The nanobody covered a patch of a Cytophagales thioredoxin where the edge of a β-sheet lay between helices, close to the N-terminal loop. This surface offered exposed backbone for hydrogen bonding, some hydrophobic side chains, and a rim of polar and charged ones.

Target sequence: MEVKPSFQEIIQSETPVLVDFYADWCGPCQAMTPVITDFSSEMGELVKVIKINVDTNPAVASTFNVRGIPTFIVFKNGEAVSRQSGMMPVAALRSMVEPHLVK

Starting binder sequence: QVQLVESGGGSVQAGGSLRLSCAASGRTSSINNMAWFRQAPGKERENVAVIEWRGGSTYYAESVKGRFTISRDNAKNTVYLQMNSLKPEDTAVYYCAALGTSGVISFDRDEYDYWGQGTQVTVSS

The predicted pose of the binder on its target:
């Protein structure tokens, strides 16, 4: 039986949630690891950062129509408010979340 | 370097309770989120629960939700897993794990940097 938290509960957060959809076989996803680390450190408590493996969480990936990886989706109050696929620098991740930060 | 040591495992009848502890030592300032995983014979290691360093938010596998509680004592650098209403299906080696990457939440074992040696939990019917 699959053992994973309810994704729907996680994305209800008022704090923006950046979701990194990835797979272990995905080279560009692996290259994003240091970028995600730097981004998470920079944002602190302003953003929750969650990594979702699409191979072990196919239902979540399907629900949000994740076709390519890496894909980054920002959720706030249960809604996807920003979406972008492919490798990107910290500045791009920041731009995705910045309009949605809780002041 | 971080060392994680689990304790509290043992044998118990179905419906019973156990409390696992995971003491962290070494360079504990490099530890962020902590988690419990388990591995039953012949199965892959799976996430049971995660506790965030920031804010203390907790996340649980559906199979243990409502029965298990993860908690943390930051002063002791110790994480606990309170396991209630235990079932034979909960029989496994339980592992404590820690993620050094700042702020990232993950349920995938390959994302965790530090691991304990494991403690056996056996639940008999």
């Amino acid at each position: 039986m699959e053992v994973k938290p309810s994704f729907q509960e996680i994305i209800q957060s008022e704090t923006p949630v950046l979701v990194d959809f990835y797979a272990d076989w995905c080279g560009p996803c692996q290259a994003m690891t240091p970028v995600i680390t730097d981004f998470s450190s920079e944002m602190g408590e302003l953003v929750k950062v969650i990594k979702i493996n699409v191979d072990t969480n196919p239902a979540v990936a399907s629900t949000f129509n994740v076709r390519g990886i890496p894909t980054f989706i920002v959720f706030k109050n249960g809604e996807a408010v920003s979406r972008q696929s492919g490798m990107m620098p910290v500045a791009a991740l920041r731009s995705m979340v910045e309009p949605h930060l809780v002041k | 370097q971080v060392q994680l040591v689990e304790s509290g495992g043992g044998s118990v009848q179905a419906g019973g309770s156990l409390r696992l502890s995971c003491a962290a030592s070494g360079r504990t300032s490099s530890i962020n989120n902590m988690a419990w995983f388990r591995q039953a014979p012949g199965k892959e290691r799976e996430n049971v629960a995660v506790i965030e360093w920031r804010g203390g938010s907790t996340y649980y596998a559906e199979s243990v939700k409502g029965r298990f509680t993860i908690s943390r004592d930051n002063a002791k650098n110790t994480v606990y897993l309170q396991m209630n209403s235990l079932k034979p299906e909960d029989t496994a080696v339980y592992y404590c794990a820690a993620l050094g990457t700042s702020g990232v939440i993950s349920f995938d074992r390959d994302e965790y940097d530090y691991w304990g040696q494991g403690t056996q939990v056996t639940v008999s019917s």

Residues are numbered sequentially along each chain, without an antibody numbering scheme. All structures and outcomes here were computed, and none was tested experimentally.

At the start, the binder's CDR3 loop ran along the target strand containing V49, I50 and K51, with CDR2 and the framework adding contacts nearby. Each trial made its swaps on the running best, which was initially this design.

## Trial 1: D108M

With D108M in CDR3, predicted binding dropped sharply. The aspartate had hydrogen-bonded to the target's Y22 and N53, while lying near the like charge of target D24. Methionine removed that repulsion but was a poor substitute for a hydrogen-bonding group, which may be why the variant could not be placed reliably on the target.

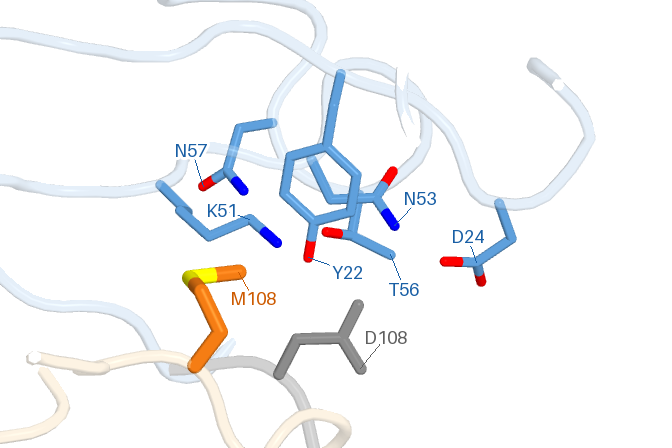
D108M is overlaid on the earlier pose near target Y22, D24 and N53, with the old side chain gray, the new one orange and target residues blue. Each close-up shows one of several predicted models, with close polar atoms joined by dashes; the text counts only contacts that most of the models share.

## Trial 2: D108S

The D108S variant's modelled grip was far looser than before, and its position on the target was uncertain. Serine can form hydrogen bonds, but it is shorter than aspartate and uncharged. It may have failed to reach the target's Y22 and N53, suggesting that polarity alone was not enough here.

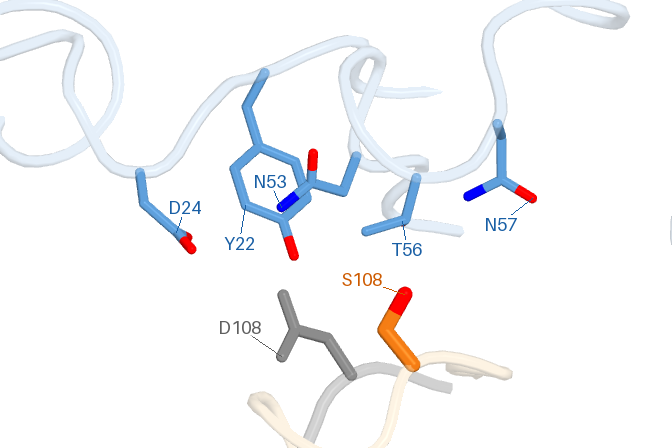
D108S is shown with target Y22, D24 and N53.

## Trial 3: I105S

Carrying I105S in CDR3, the binder formed a much weaker predicted interaction than the running best. I105 had paired its backbone with the target's V49 and K51 and rested against target I50, whereas the variant had no dependable binding mode. Serine has the same backbone groups, so the likely losses were isoleucine's hydrophobic bulk and its preference for an extended strand.

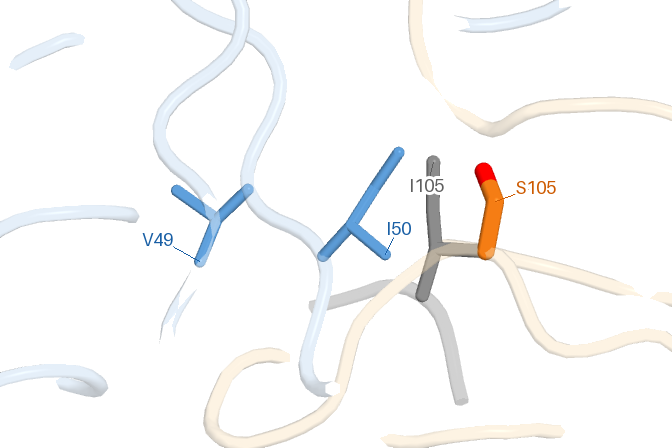
I105S is shown beside target V49 and I50.

## Trial 4: F107L

Set against the running best, the F107L variant was predicted to bind far more weakly. This CDR3 phenylalanine had lain against the target's P5 and I10, and with leucine no convincing complex emerged. Leucine is hydrophobic too, but probably could not fill the space of a broad, flat ring. The starting design remained the running best.

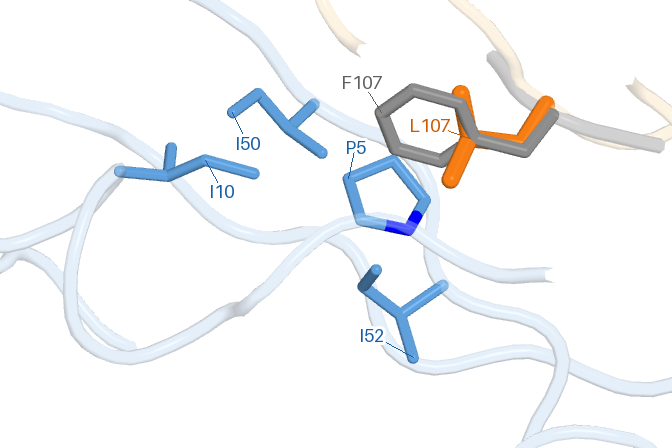
F107L is overlaid on the earlier pose among target P5, I10, I50 and I52.

## Trial 5: G55R/D108E

Given G55R/D108E, computed binding rose, and this variant became the running best. In CDR2, G55 had only grazed the target's E45. Arginine hydrogen-bonded to that residue's backbone and lay against both it and target K48. In CDR3, E108 traded the aspartate's hydrogen bonds for one to target T56, still touched N53, and no longer sat close to D24.

Elsewhere, binder V104 gained contact with target V49, while binder T101 and S102 lost their holds on target T37 and S40. Longer side chains plausibly reached new partners and eased a repulsion, but neither swap could be credited alone.

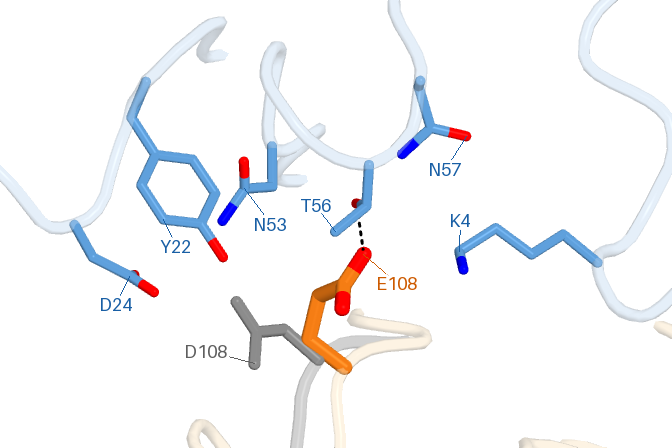
D108E is shown with target Y22, D24, N53 and T56.

## Trial 6: S106V

The S106V variant's predicted grip was tighter than before, and the swap was kept. This CDR3 serine had made no lasting contact, but valine settled against the target's K51, while binder E111 ceased to pack there. Lysine has a hydrocarbon stem beneath its charge, which can suit a small hydrophobic neighbor. Valine's β-branching may also have steadied the loop's strand-like shape.

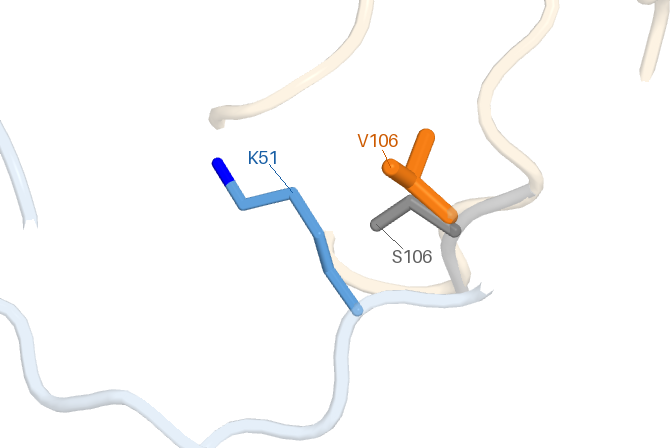
S106V is shown next to target K51.

## Trial 7: G103P

With G103P in CDR3, the modelled interaction was stronger than that of the running best, so the proline was carried forward. Glycine had hardly met S40 on the target helix. Proline rested against it, and the neighboring binder S102 gained a hydrogen bond to target T37. Because proline restricts the backbone, it may have reduced the cost of ordering the loop as well as adding contact surface.

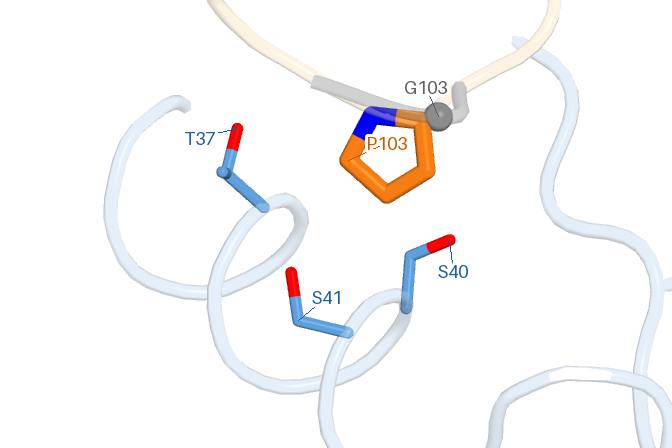
G103P is shown beside target T37, S40 and S41.

## Trial 8: R55G/P103G

Compared with the running best, the R55G/P103G variant was expected to bind more weakly. Restoring the glycines removed the arginine's contacts with target E45 and K48 and most of the contact with target S40. Binder S102 lost its hydrogen bond to target T37, and binder V104 came away from target I50.

New salt bridges, from binder E52 to target K48 and binder R54 to target E45, did not compensate. The result agreed with proline's earlier benefit but left the arginine's own contribution unresolved. Both R55 and P103 stayed.

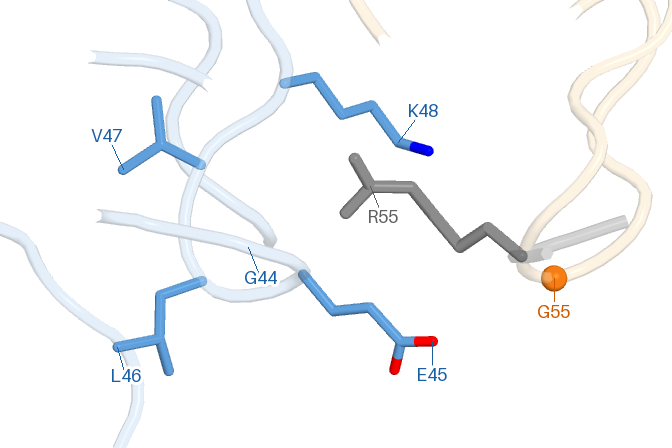
R55G is shown with target G44, E45 and K48.

## Trial 9: I105L

Predicted binding fell with I105L, and the swap was dropped. Leucine preserved the backbone hydrogen bonds to target V49 and K51 and the contact with I50, and binder R55 even gained a hydrogen bond to the backbone of target G44. These contacts did not explain the decline. One possibility is that β-branched isoleucine held the paired strand in shape better than its isomer.

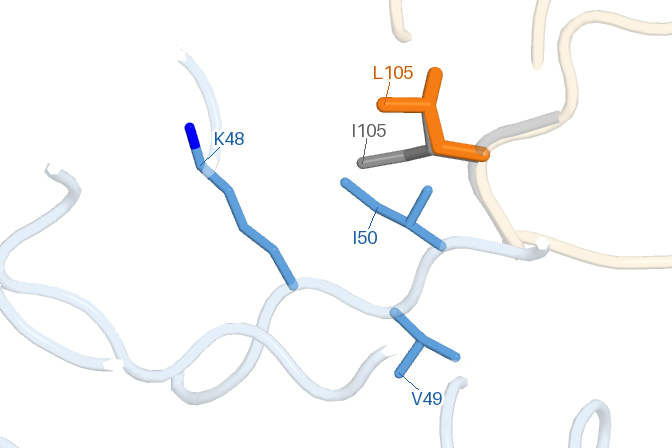
I105L is shown beside target K48, V49 and I50.

## Trial 10: E52L

The E52L variant's computed grip was looser than before, so glutamate stayed at this CDR2 position. E52 had formed a salt bridge with target K48 in the starting design, but by now only brushed it. Leucine found no steady partner, although binder P103 gained contact with target S41. Charges attract even without close contact, so the glutamate may still have been helping near the lysine.

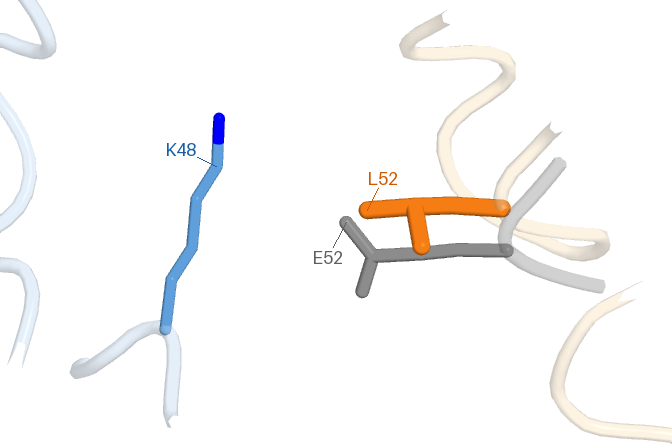
E52L is shown near target K48.

## Trial 11: F107L

Carrying F107L, now on the updated background, the binder had a far weaker predicted interaction than the running best. The phenylalanine had by this point nestled among the target's P5, I10, I50 and I52, and leucine again left the binder without a reliable placement. The gains made elsewhere apparently could not offset the loss of the ring.

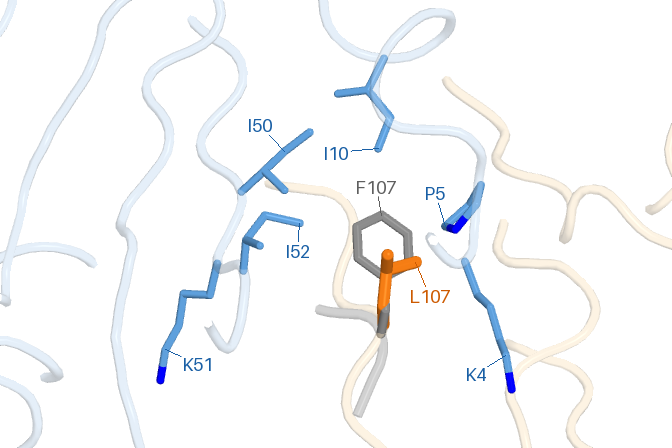
F107L is overlaid on the earlier pose beside target P5, I10, I50 and I52.

## Trial 12: F107S

Measured against the running best in the calculations, the F107S variant was predicted to bind much more weakly. No clear bound arrangement was found. A small polar serine would leave the target's hydrophobic P5, I10, I50 and I52 largely uncovered, probably forfeiting the benefit of shielding them from water.

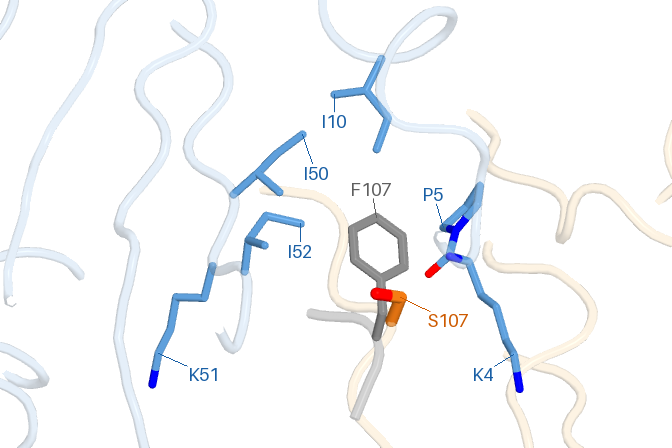
F107S is overlaid on the earlier pose among target P5, I10, I50 and I52.

## Trial 13: V104M/I105H

Given V104M/I105H, modelled binding dropped steeply. Binder V104 had fitted against the target's I36, V49, I50 and K51, while binder I105 made the backbone pairing. After the swaps, the complex was too uncertain for contacts to be read. A longer methionine and a more polar histidine may have disturbed this close fit, but their effects could not be separated.

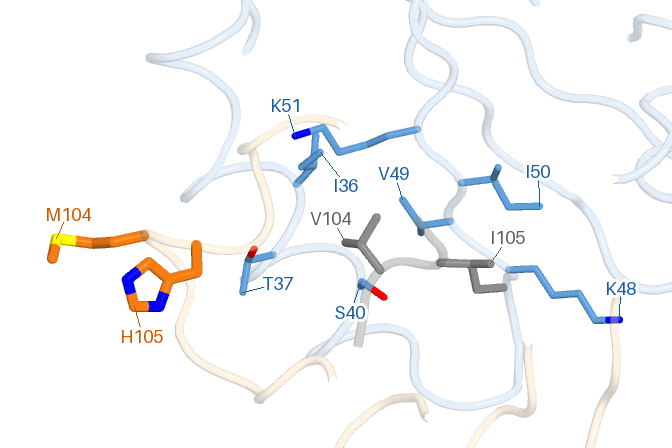
V104M/I105H is overlaid on the earlier pose near target I36, V49, I50 and K51.

## Trial 14: P103Y

The P103Y variant's predicted hold was looser than before, and proline was retained. Tyrosine kept the contact with target S40 and extended to S41, but binder S102 lost both its hydrogen bond and its packing with target T37. That hydrogen bond had also been absent with glycine at binder position 103, which suggested that proline helped by positioning its neighbor.

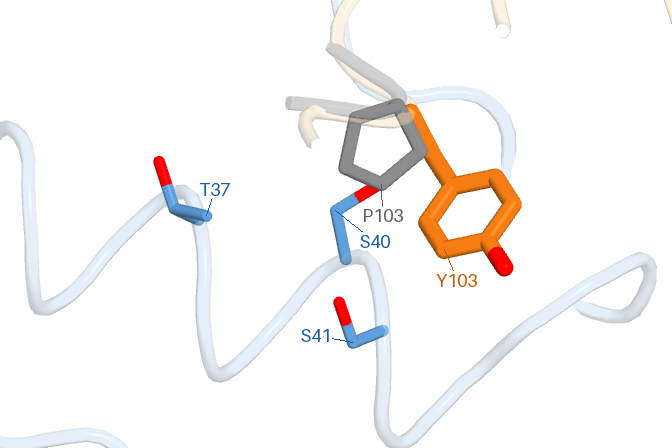
P103Y is shown with target T37, S40 and S41.

## Trial 15: F107E

With F107E, the computed interaction was far weaker than that of the running best, and no trustworthy placement remained. Glutamate would bring a charge among the target's P5, I10, I50 and I52, where shedding its water would be costly. Since leucine and serine had also fared badly, the common cause was probably the missing aromatic ring.

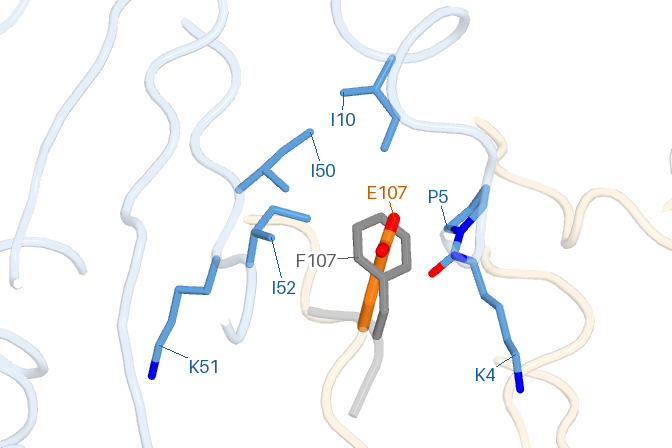
F107E is overlaid on the earlier pose near target P5, I10, I50 and I52.

## Trial 16: R55K/E108Q

Next to the running best, the R55K/E108Q variant was expected to bind far more weakly, and its bound position was unresolved. Binder R55 had hydrogen-bonded to the backbone of target E45 and leaned on K48. Binder E108 had touched target N53 and hydrogen-bonded to T56.

Lysine keeps arginine's charge but lacks its flat, hydrogen-bonding guanidinium group, while glutamine keeps glutamate's shape but lacks its charge. Either difference, or both, could have been responsible, and neither swap was kept.

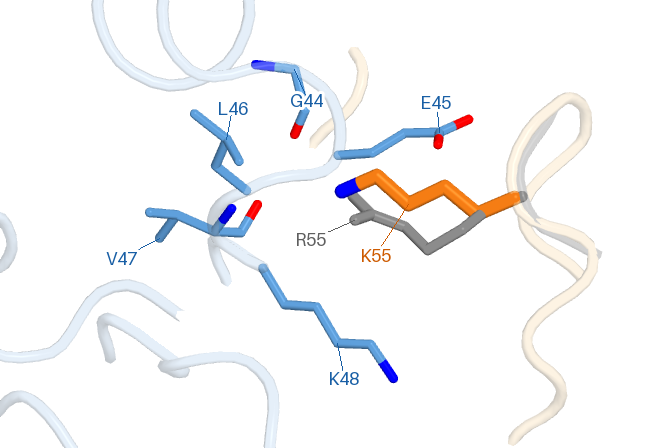
R55K is overlaid on the earlier pose beside target G44, E45 and K48.

## Trial 17: I105M

Predicted binding dropped greatly with I105M, leaving the running best unchanged. Methionine maintained the backbone pairing with target V49 and K51 and still touched I50. Binder P103 also gained a backbone hydrogen bond to target S40 and contact with S41, so the contacts gave no reason for the loss. Methionine is flexible and, like the other replacements tried here, lacks β-branching, which may have made the strand harder to hold in shape.

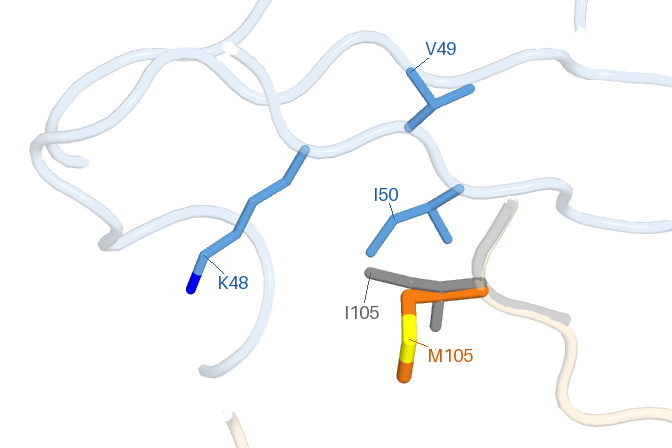
I105M is shown beside target K48, V49 and I50.

## The overall best design

The best design carried G55R/G103P/S106V/D108E. It was predicted to bind far better than the starting design, and its interface was modelled with confidence.

Final binder sequence: QVQLVESGGGSVQAGGSLRLSCAASGRTSSINNMAWFRQAPGKERENVAVIEWRRGSTYYAESVKGRFTISRDNAKNTVYLQMNSLKPEDTAVYYCAALGTSPVIVFERDEYDYWGQGTQVTVSS

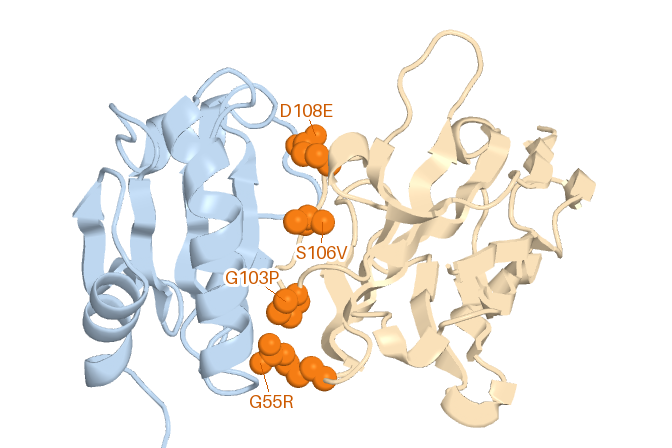
The whole final complex is shown with the target pale blue, the binder pale orange and the side chains that differ from the start as orange spheres.

## What this target wants from a binder

The predictions favored a CDR3 that paired with the target's exposed strand and covered the hydrophobic surface beside it. Binder positions 104 to 107 formed this core, with valine at 104, isoleucine at 105, valine at 106 against target K51, and phenylalanine at 107 among target P5, I10, I50 and I52. Shape appeared to matter as well as hydrophobicity, since even leucine was a poorer choice at 105 and 107.

Around the core, the predictions favored proline at binder position 103, with S102 reaching target T37. They also favored arginine at binder position 55 together with glutamate at 108, hydrogen-bonding to the target's E45 backbone and T56, and glutamate over leucine at binder position 52.

The binder swaps to avoid were smaller or charged residues at 107, replacements without β-branching at 105, glycine or tyrosine at 103, methionine or serine at 108, and the seemingly conservative R55K/E108Q pair. Extra contacts at the rim did not by themselves mean tighter predicted binding.